# Tuning an antibody against a DUF4258 protein

The target is a DUF4258 domain-containing protein from Bacillota: MLFDIDDIRRALQEDNIQWSGHVLTRMQQREIKVKDVIKCVLSGEIIEYYSSDYPFPSCLIAGRCDNDKVLHVVCSLGEGNVWMITAYYPNTNEWLEDFKTRRR

The starting antibody Fv, its heavy chain (HC) and light chain (LC) each numbered sequentially, is: VH: EVQLQQSGPELVKPGASVKVSCKASGYTFTDYDMYWVKQSHGKSLEWIGYIDPNDGITSYNQKFKGKATLTVDKSSSTAFMHLNSLTSEDSAVYYCARGLSLNVLAMAYWGQGTSVTVSS VL: DIVLTQSPASLAVSLGQRATISCKASQSLYYMGADSLNWYQQKPGQPPKLLIYAASRLESAIPARFSGSGSGTDFTLNIHPVQEEDAATYYCQQSYTDVQTFGGGTKLEIK

A model of the two together, with the target as the first chain:
């Protein structure tokens, strides 16, 4: 296990969260606000790890945002920052109703 | 192993439409954007846009808005590019491509290309 | 849109010598400790092949004679020593913005 959710939350407590123009554009298209992502990370859990990602390993977090919606957030932890990669609302086509288990 | 298999060559008349397919295998189709790239004969590469297969969100180079429409079929792990109102300027080889990883969007995996020829 | 300007448009290099290809971006490509500038090789009738990502990271199975350097706006691809199979067109590409762009290409010939 490379890192856990508490490592990510510590970086957030220090306001060390970074956004790219790409991720912000993707969030805007999906009507996802920065606050939704923060709520997801604070309330959620890591459900998948991508340990071979460069420059830093990344993970998929599932958590709740406003109105009890489940949000998926992909981010990396590196150089004391949480680096945002993407965010989306999962659907039951690809995930079971818990939004934490891939549909087979 | 990641593979992207594109549909065969198209010879079409001006004003027609064409739909190029790109079938993906060897990875979870919905986890990665699918990119599309145009290359006219003897010319540079032009980035067309991407589609996120998870939810169908697209982004286009402004030059291709109204010309190209990107879609996916999740059940067959296939991405599609529809080109409408074809002119000779649309004659090119079209590629689908996937990024190296979630963080690194450099296009590491390419389809073999689909030649589209528009002639009267 | 970010404009990538490659130079030269073509060059001829003797077998075993060094080829140097420049790519200049209209704005910085730096993010997350790396530059989102990638290099591709393309031979006639083939799709592009990724050589280098993040400005300087060699893709799997690419020979060490290929190297990338630079940061921010100025980037360089070096091939040393040049071999016969390196005759190709080389493209830089940025993946920094949502709308990505390619350079105009540089044709390398072996003389």
């Amino acid at each position: 296990m490379l890192f856990d959710i508490d490592d990510i939350r510590r970086a957030l407590q220090e306001d060390n969260i970074q956004w790219s123009g790409h991720v912000l554009t993707r969030m805007q298209q999906r009507e996802i606000k920065v606050k939704d992502v923060i709520k997801c990370v604070l309330s959620g859990e890591i459900i998948e790890y991508y340990s071979s990602d460069y420059p830093f390993p990344s993970c998929l977090i599932a958590g709740r945002c406003d109105n009890d919606k489940v949000l998926h957030v992909v981010c990396s932890l590196g150089e004391g920052n949480v680096w945002m990669i993407t965010a989306y609302y999962p659907n039951t086509n690809e995930w079971l109703e818990d939004f934490k288990t891939r549909r087979r | 192993e990641v593979q992207l298999q594109q549909s065969g060559p198209e010879l079409v008349k001006p004003g027609a439409s064409v739909k190029v397919s790109c079938k993906a295998s060897g990875y979870t189709f919905t986890d990665y954007d699918m990119y599309w790239v145009k290359q006219s004969h003897g010319k540079s590469l032009e980035w067309i846009g991407y589609i996120d297969p998870n939810d169908g969100i697209t982004s286009y180079n402004q030059k291709f808005k109204g010309k190209a429409t990107l879609t996916v079929d999740k059940s067959s792990s296939t991405a599609f590019m529809h080109l409408n109102s074809l002119t000779s300027e649309d004659s090119a080889v079209y590629y689908c491509a996937r990024g190296l990883s979630l963080n690194v969007l450099a296009m590491a995996y390419w389809g073999q290309g689909t030649s589209v020829t528009v002639s009267s | 849109d970010i404009v990538l300007t490659q130079s030269p448009a073509s060059l001829a290099v003797s077998l075993g010598q060094r080829a140097t290809i420049s790519c200049k971006a209209s704005q910085s490509l730096y993010y997350m400790g790396a530059d989102s500038l990638n290099w591709y090789q393309q031979k006639p009738g083939q799709p592009p092949k990724l050589l280098i990502y993040a400005a300087s990271r060699l893709e799997s199975a690419i020979p060490a004679r290929f190297s990338g350097s630079g940061s921010g706006t100025d980037f360089t691809l070096n091939i040393h020593p040049v071999q016969e199979e390196d005759a190709a067109t080389y493209y830089c590409q940025q993946s920094y913005t949502d709308v990505q762009t390619f350079g105009g290409g540089t044709k390398l010939e072996i003389k």

Every structure and binding effect here is computed rather than measured.

## Round 1

HC L105, in CDR-H3, only grazes target H22. Is HC L105R bad news for predicted binding?

No, it's very good news, and this becomes the baseline. The arginine rests against H22, HC S101 and N103 gain hydrogen bonds to target D53, and HC K74 pairs with target E94. A long, positive side chain probably suits this spot.

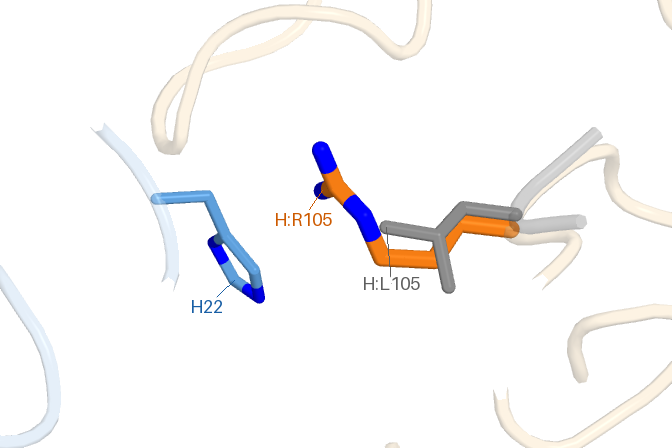
HC L105R beside target H22, with the old side chain gray, the new one orange and target residues blue. Only one of the repeated predictions is pictured each time, with dashes for its possible hydrogen bonds; some don't hold up in repeat predictions, and the text doesn't count them.

## Round 2

HC R105 lies against target H22, while HC M107 and LC T97 have no lasting target contact. Is the variant with HC R105Y, HC M107L and LC T97L predicted to bind less well than the baseline?

Yes, far less well. The tyrosine hydrogen-bonds to H22, but CDR-H3 loses its bonds to target D53. Removing the arginine is the likeliest cause, though the leucines could act indirectly.

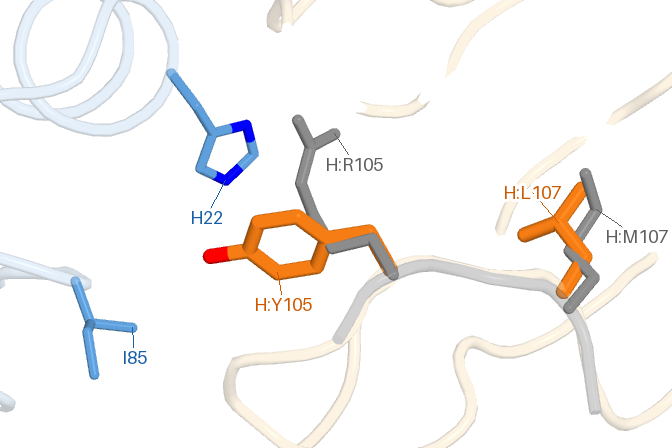
HC R105Y and M107L with target H22 and I85.

## Round 3

HC T28 skims target R102, HC D52 forms salt bridges with target R26 and R30, and LC Y31 touches target W19, S20 and W83. Will the target be bound less tightly after HC T28P, HC D52E and LC Y31H?

No, about equally tightly in the prediction, and the baseline stays. The proline still skims R102, the glutamate bridges only to R30, and the smaller histidine loses W19. The lost contacts may be dispensable.

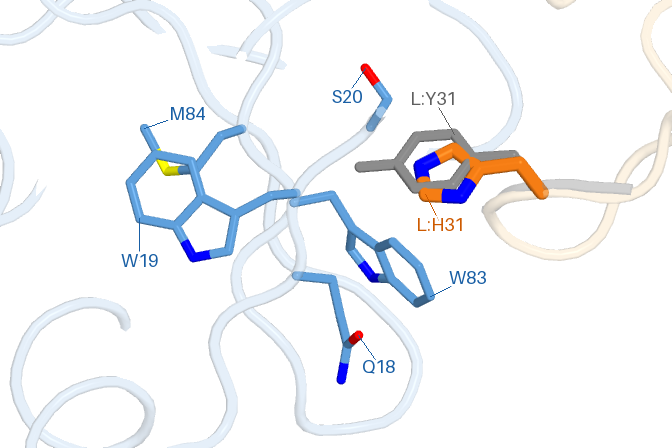
LC Y31H with target W19, S20 and W83.

## Round 4

The backbone of HC T58 hydrogen-bonds to target Q29. HC N103 touches target I85 and makes backbone-mediated bonds with target D53 and Y54. What do HC T58Q and N103K do to predicted affinity?

They lower it and are dropped. The Q29 bond survives. The lysine reaches target F56 and S76 but loses the D53 bond, and HC D31 loses its salt bridge to target R102 while nearing the like-charged target E94. The longer side chain may shift the binder unfavorably.

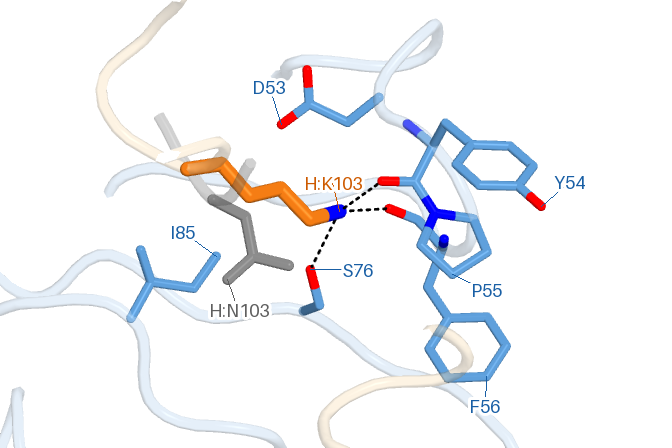
HC N103K with target D53, Y54, S76 and I85.

## Round 5

HC T58 holds target Q29 through its backbone, and LC Y31 covers target W19, S20 and W83. Are HC T58N and LC Y31W bad news for modelled binding?

No, they're good news, and both join the baseline. The asparagine keeps the Q29 bond, and the tryptophan covers the same patch, though without tyrosine's hydrogen bond to the S20 backbone. Its broader ring plausibly suits this aromatic surface, but neither mutation is tested alone.

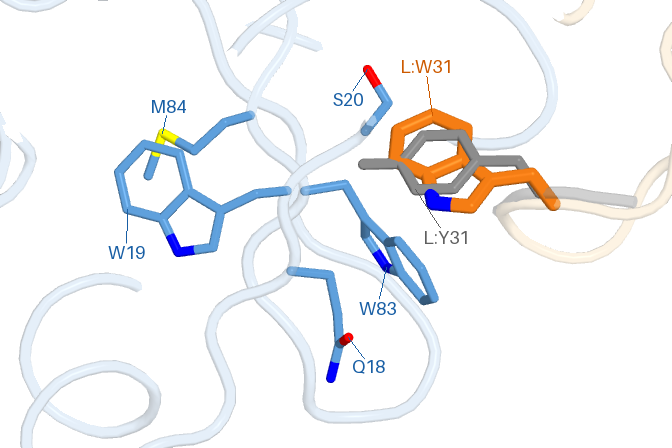
LC Y31W with target W19, S20 and W83.

## Round 6

LC M32, in CDR-L1, nestles against target P55, F56 and W83. Is the LC M32S variant expected to bind less well than the baseline?

No, about as well, so the baseline stands. Serine retains only W83, suggesting that methionine's extra hydrophobic reach adds little.

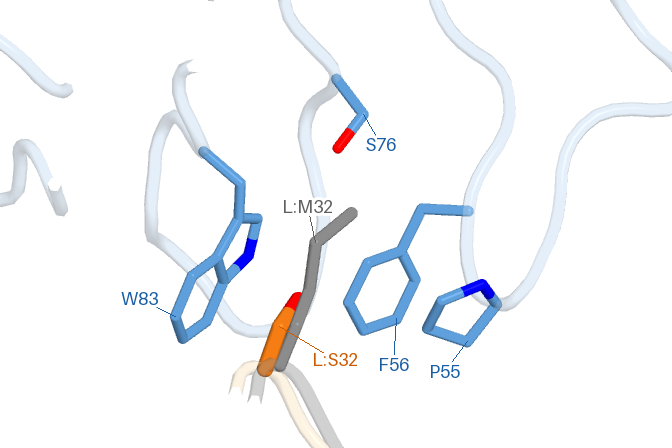
LC M32S with target P55, F56 and W83.

## Round 7

HC D33 forms a salt bridge with target R26, and HC N103 bonds with target D53 and Y54. Will the target be held less tightly after HC D33E and N103Y?

Yes, the prediction is far weaker, and both are discarded. The glutamate preserves the bridge. The tyrosine touches target D53 and I85 but loses asparagine's hydrogen bonds, and HC S101 and V104 also lose contacts. A bulky ring probably disturbs CDR-H3.

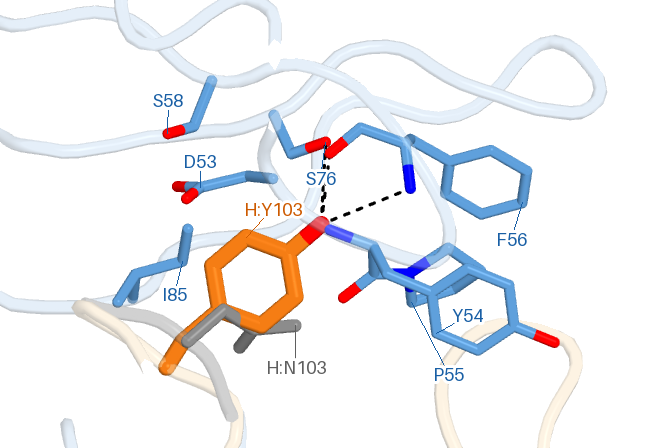
HC N103Y with target D53, Y54 and I85.

## Round 8

HC M34 makes no lasting target contact, LC M32 touches target P55, F56 and W83, and LC R57 leans on target Y54. What do HC M34I, LC M32S and LC R57Q do to computed affinity?

They raise it, and all enter the baseline. The glutamine adds a hydrogen bond to target Y54, LC A34 now meets P55, and the isoleucine stays off the target. Since M32S alone was neutral, the gain probably involves the other mutations or the combination.

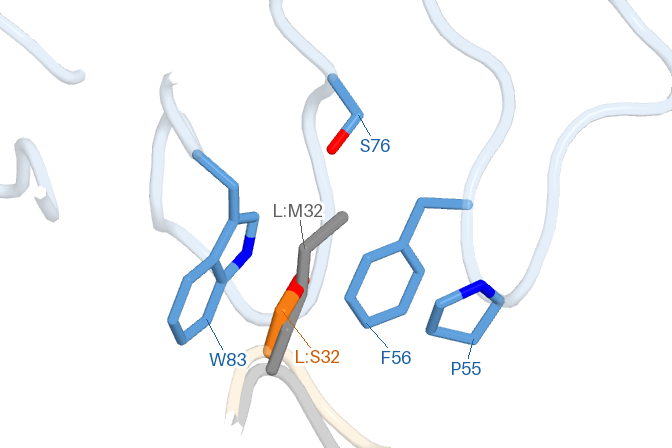
LC M32S with target P55, F56 and W83.

## Round 9

HC D52 pairs with target R26 and R30, HC N54 brushes the target's loop around N91, and HC N103 bonds with target D53 and Y54. Are HC D52A, N54Y and N103R bad news for predicted binding?

No, neither good nor bad, and the baseline is unchanged. The alanine gives up the salt bridges, while the tyrosine settles against target Y88, P90, N91 and E94, hydrogen-bonding to N91. The arginine trades asparagine's bonds for one to target S76. Gains and losses may cancel.

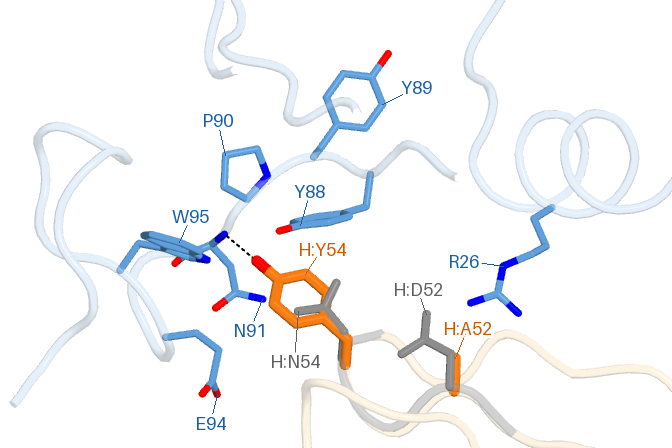
HC N54Y and D52A with target R26, Y88, P90, N91 and E94.

## Round 10

HC D31 pairs with target R102, HC N103 bonds with target D53 and Y54, and LC Y53 and A54 both touch target Y54. Is the variant with HC D31G, HC N103L, LC Y53M and LC A54G predicted to bind less well?

Yes, much less well, so the baseline remains. The salt bridge disappears, the leucine keeps only its contact with target I85, and the LC positions largely release target Y54. Any of these losses could contribute.

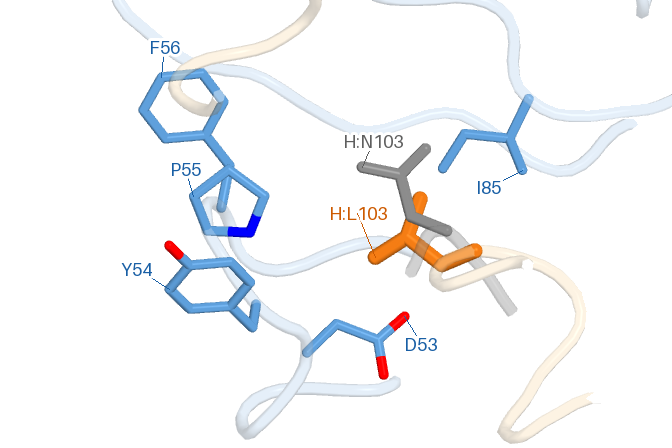
HC N103L with target D53, Y54 and I85.

## Round 11

HC N58 bonds to target Q29 through its backbone, and HC R105 rests on target H22. Will the target be bound less tightly after the reversions HC N58T and R105L?

Yes, less tightly in the model, and neither is kept. The Q29 bond persists, but the leucine has no stable hold on H22. Together with round 1, this points to the lost arginine.

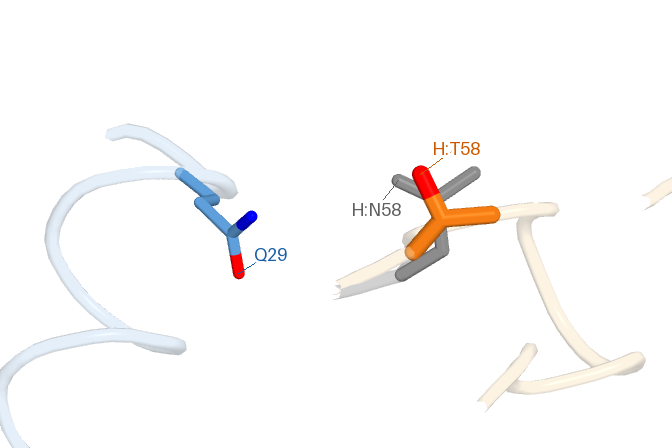
HC N58T with target Q29.

## Round 12

HC D52 pairs with target R26 and R30, HC N54 skims the target's N91 loop, HC L102 touches target Y50, and LC Y96 has no regular target contact. What do HC D52A, HC N54Y, HC L102F and LC Y96F do to predicted affinity?

They raise it, giving a new baseline. The tyrosine again covers target Y88, P90, N91 and E94, apparently compensating for the lost salt bridges. HC F102 meets target Y50, and LC F96 stays clear. Retaining HC N103 may explain the advantage over round 9, but so may the phenylalanines.

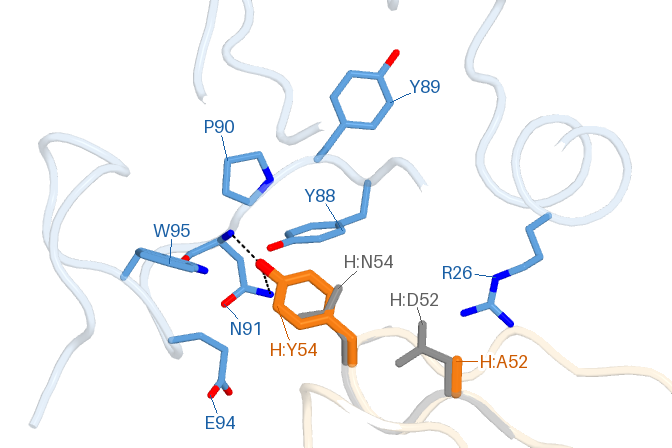
HC N54Y and D52A with target R26, Y88, P90, N91 and E94.

## Round 13

HC R105 sits against target H22, and LC S32 against target W83. Are HC R105D and LC S32T bad news for computed binding?

Yes, very bad news, and the baseline holds. The short, negative aspartate hardly reaches H22. The threonine keeps W83, although LC A34 loses target P55. The charge reversal is the stronger suspect, given the other results at HC 105.

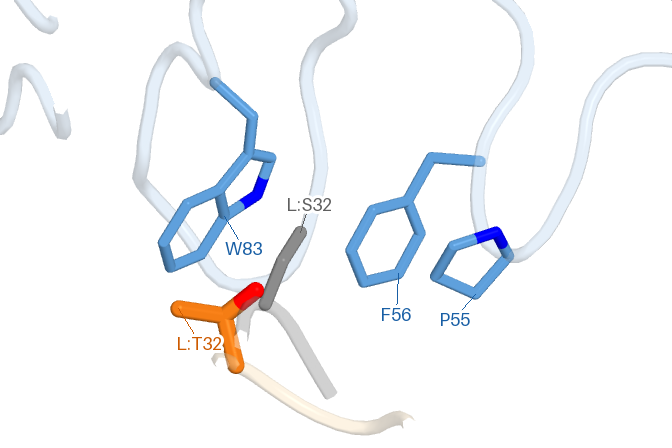
LC S32T with target P55, F56 and W83.

## Round 14

HC I57 spans target R26, Q29 and R30, HC F102 meets target Y50, HC N103 bonds with target D53 and Y54, and LC S32 touches target W83. Is the variant with HC I57V, F102L and N103Y plus LC S32A expected to bind less well?

Yes, far less well, and it is set aside. The leucine and alanine keep their partners, but the shorter valine loses R26. The tyrosine again forfeits asparagine's hydrogen bonds, making it a likely contributor.

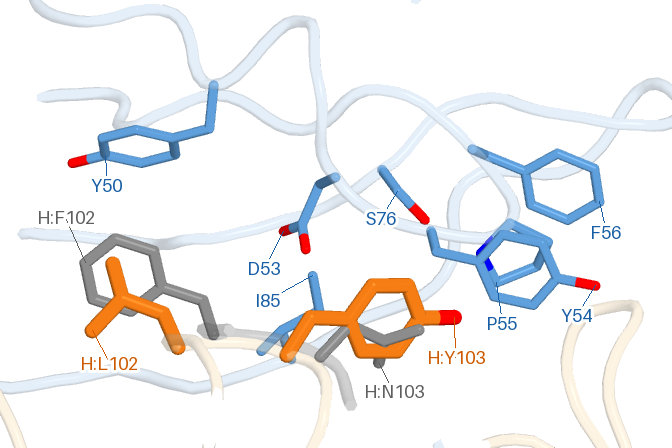
HC N103Y and F102L with target Y50, D53, Y54 and I85.

## Round 15

HC D55 pairs with target R30, HC I57 lies along the same helix, LC S32 touches target W83, and LC D98 hydrogen-bonds to target H22. Will the target be bound less tightly after HC D55Y, HC I57L, LC S32L and LC D98L?

Yes, far less tightly by prediction, so the baseline is retained. The model finds no reliable binding arrangement, leaving the new contacts unknown. Replacing aspartates that had polar partners is a plausible cause.

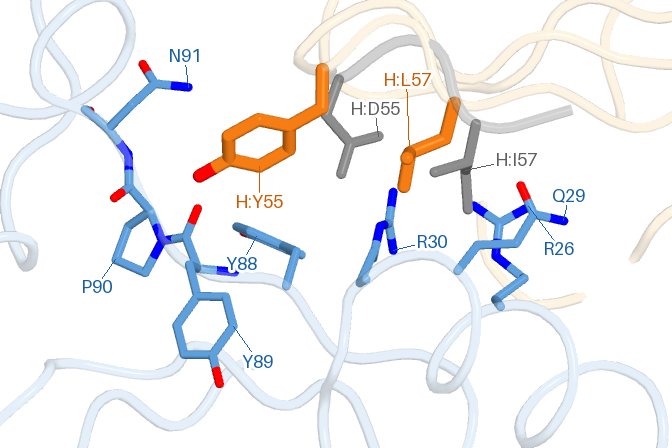
HC D55Y and I57L laid onto the baseline's pose, with target R26, Q29 and R30.

## The resulting design

The round 12 design is the best overall, predicted to bind far better than the start, with a confidently modelled interface. It carries HC M34I, D52A, N54Y, T58N, L102F and L105R, and LC Y31W, M32S, R57Q and Y96F.

Its sequence is: VH: EVQLQQSGPELVKPGASVKVSCKASGYTFTDYDIYWVKQSHGKSLEWIGYIAPYDGINSYNQKFKGKATLTVDKSSSTAFMHLNSLTSEDSAVYYCARGLSFNVRAMAYWGQGTSVTVSS VL: DIVLTQSPASLAVSLGQRATISCKASQSLYWSGADSLNWYQQKPGQPPKLLIYAASQLESAIPARFSGSGSGTDFTLNIHPVQEEDAATYYCQQSFTDVQTFGGGTKLEIK

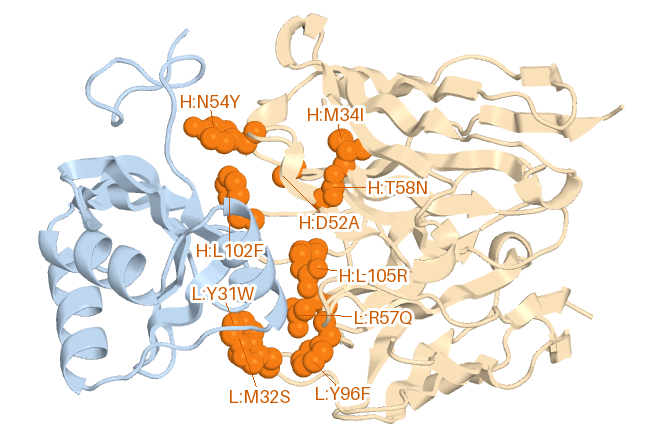
The final complex, with the target pale blue, the binder pale orange and the mutated side chains as orange spheres.

## What does this target want from a binder?

The predictions most clearly favor arginine at HC 105, against target H22. They also favor compact, polar asparagine at HC 103, bonding with target D53 and Y54. Designs replacing it never improve, though other mutations always accompany the change.

The favored design sets aromatic rings on the target's ring-rich patches: LC W31 on W19 and W83, HC Y54 on Y88 and P90, and HC F102 on Y50. LC Y53, A54 and Q57 surround target Y54, and a small serine suffices at LC 32.

It also keeps HC D31, D33 and D55 opposite target R102, R26 and R30, with HC I57 along the helix and LC D98 at target H22. HC D52 appears expendable alongside HC N54Y.

The predictions argue against leucine, tyrosine or aspartate at HC 105, bulky hydrophobic residues at HC 103, and stripping several polar contacts at once.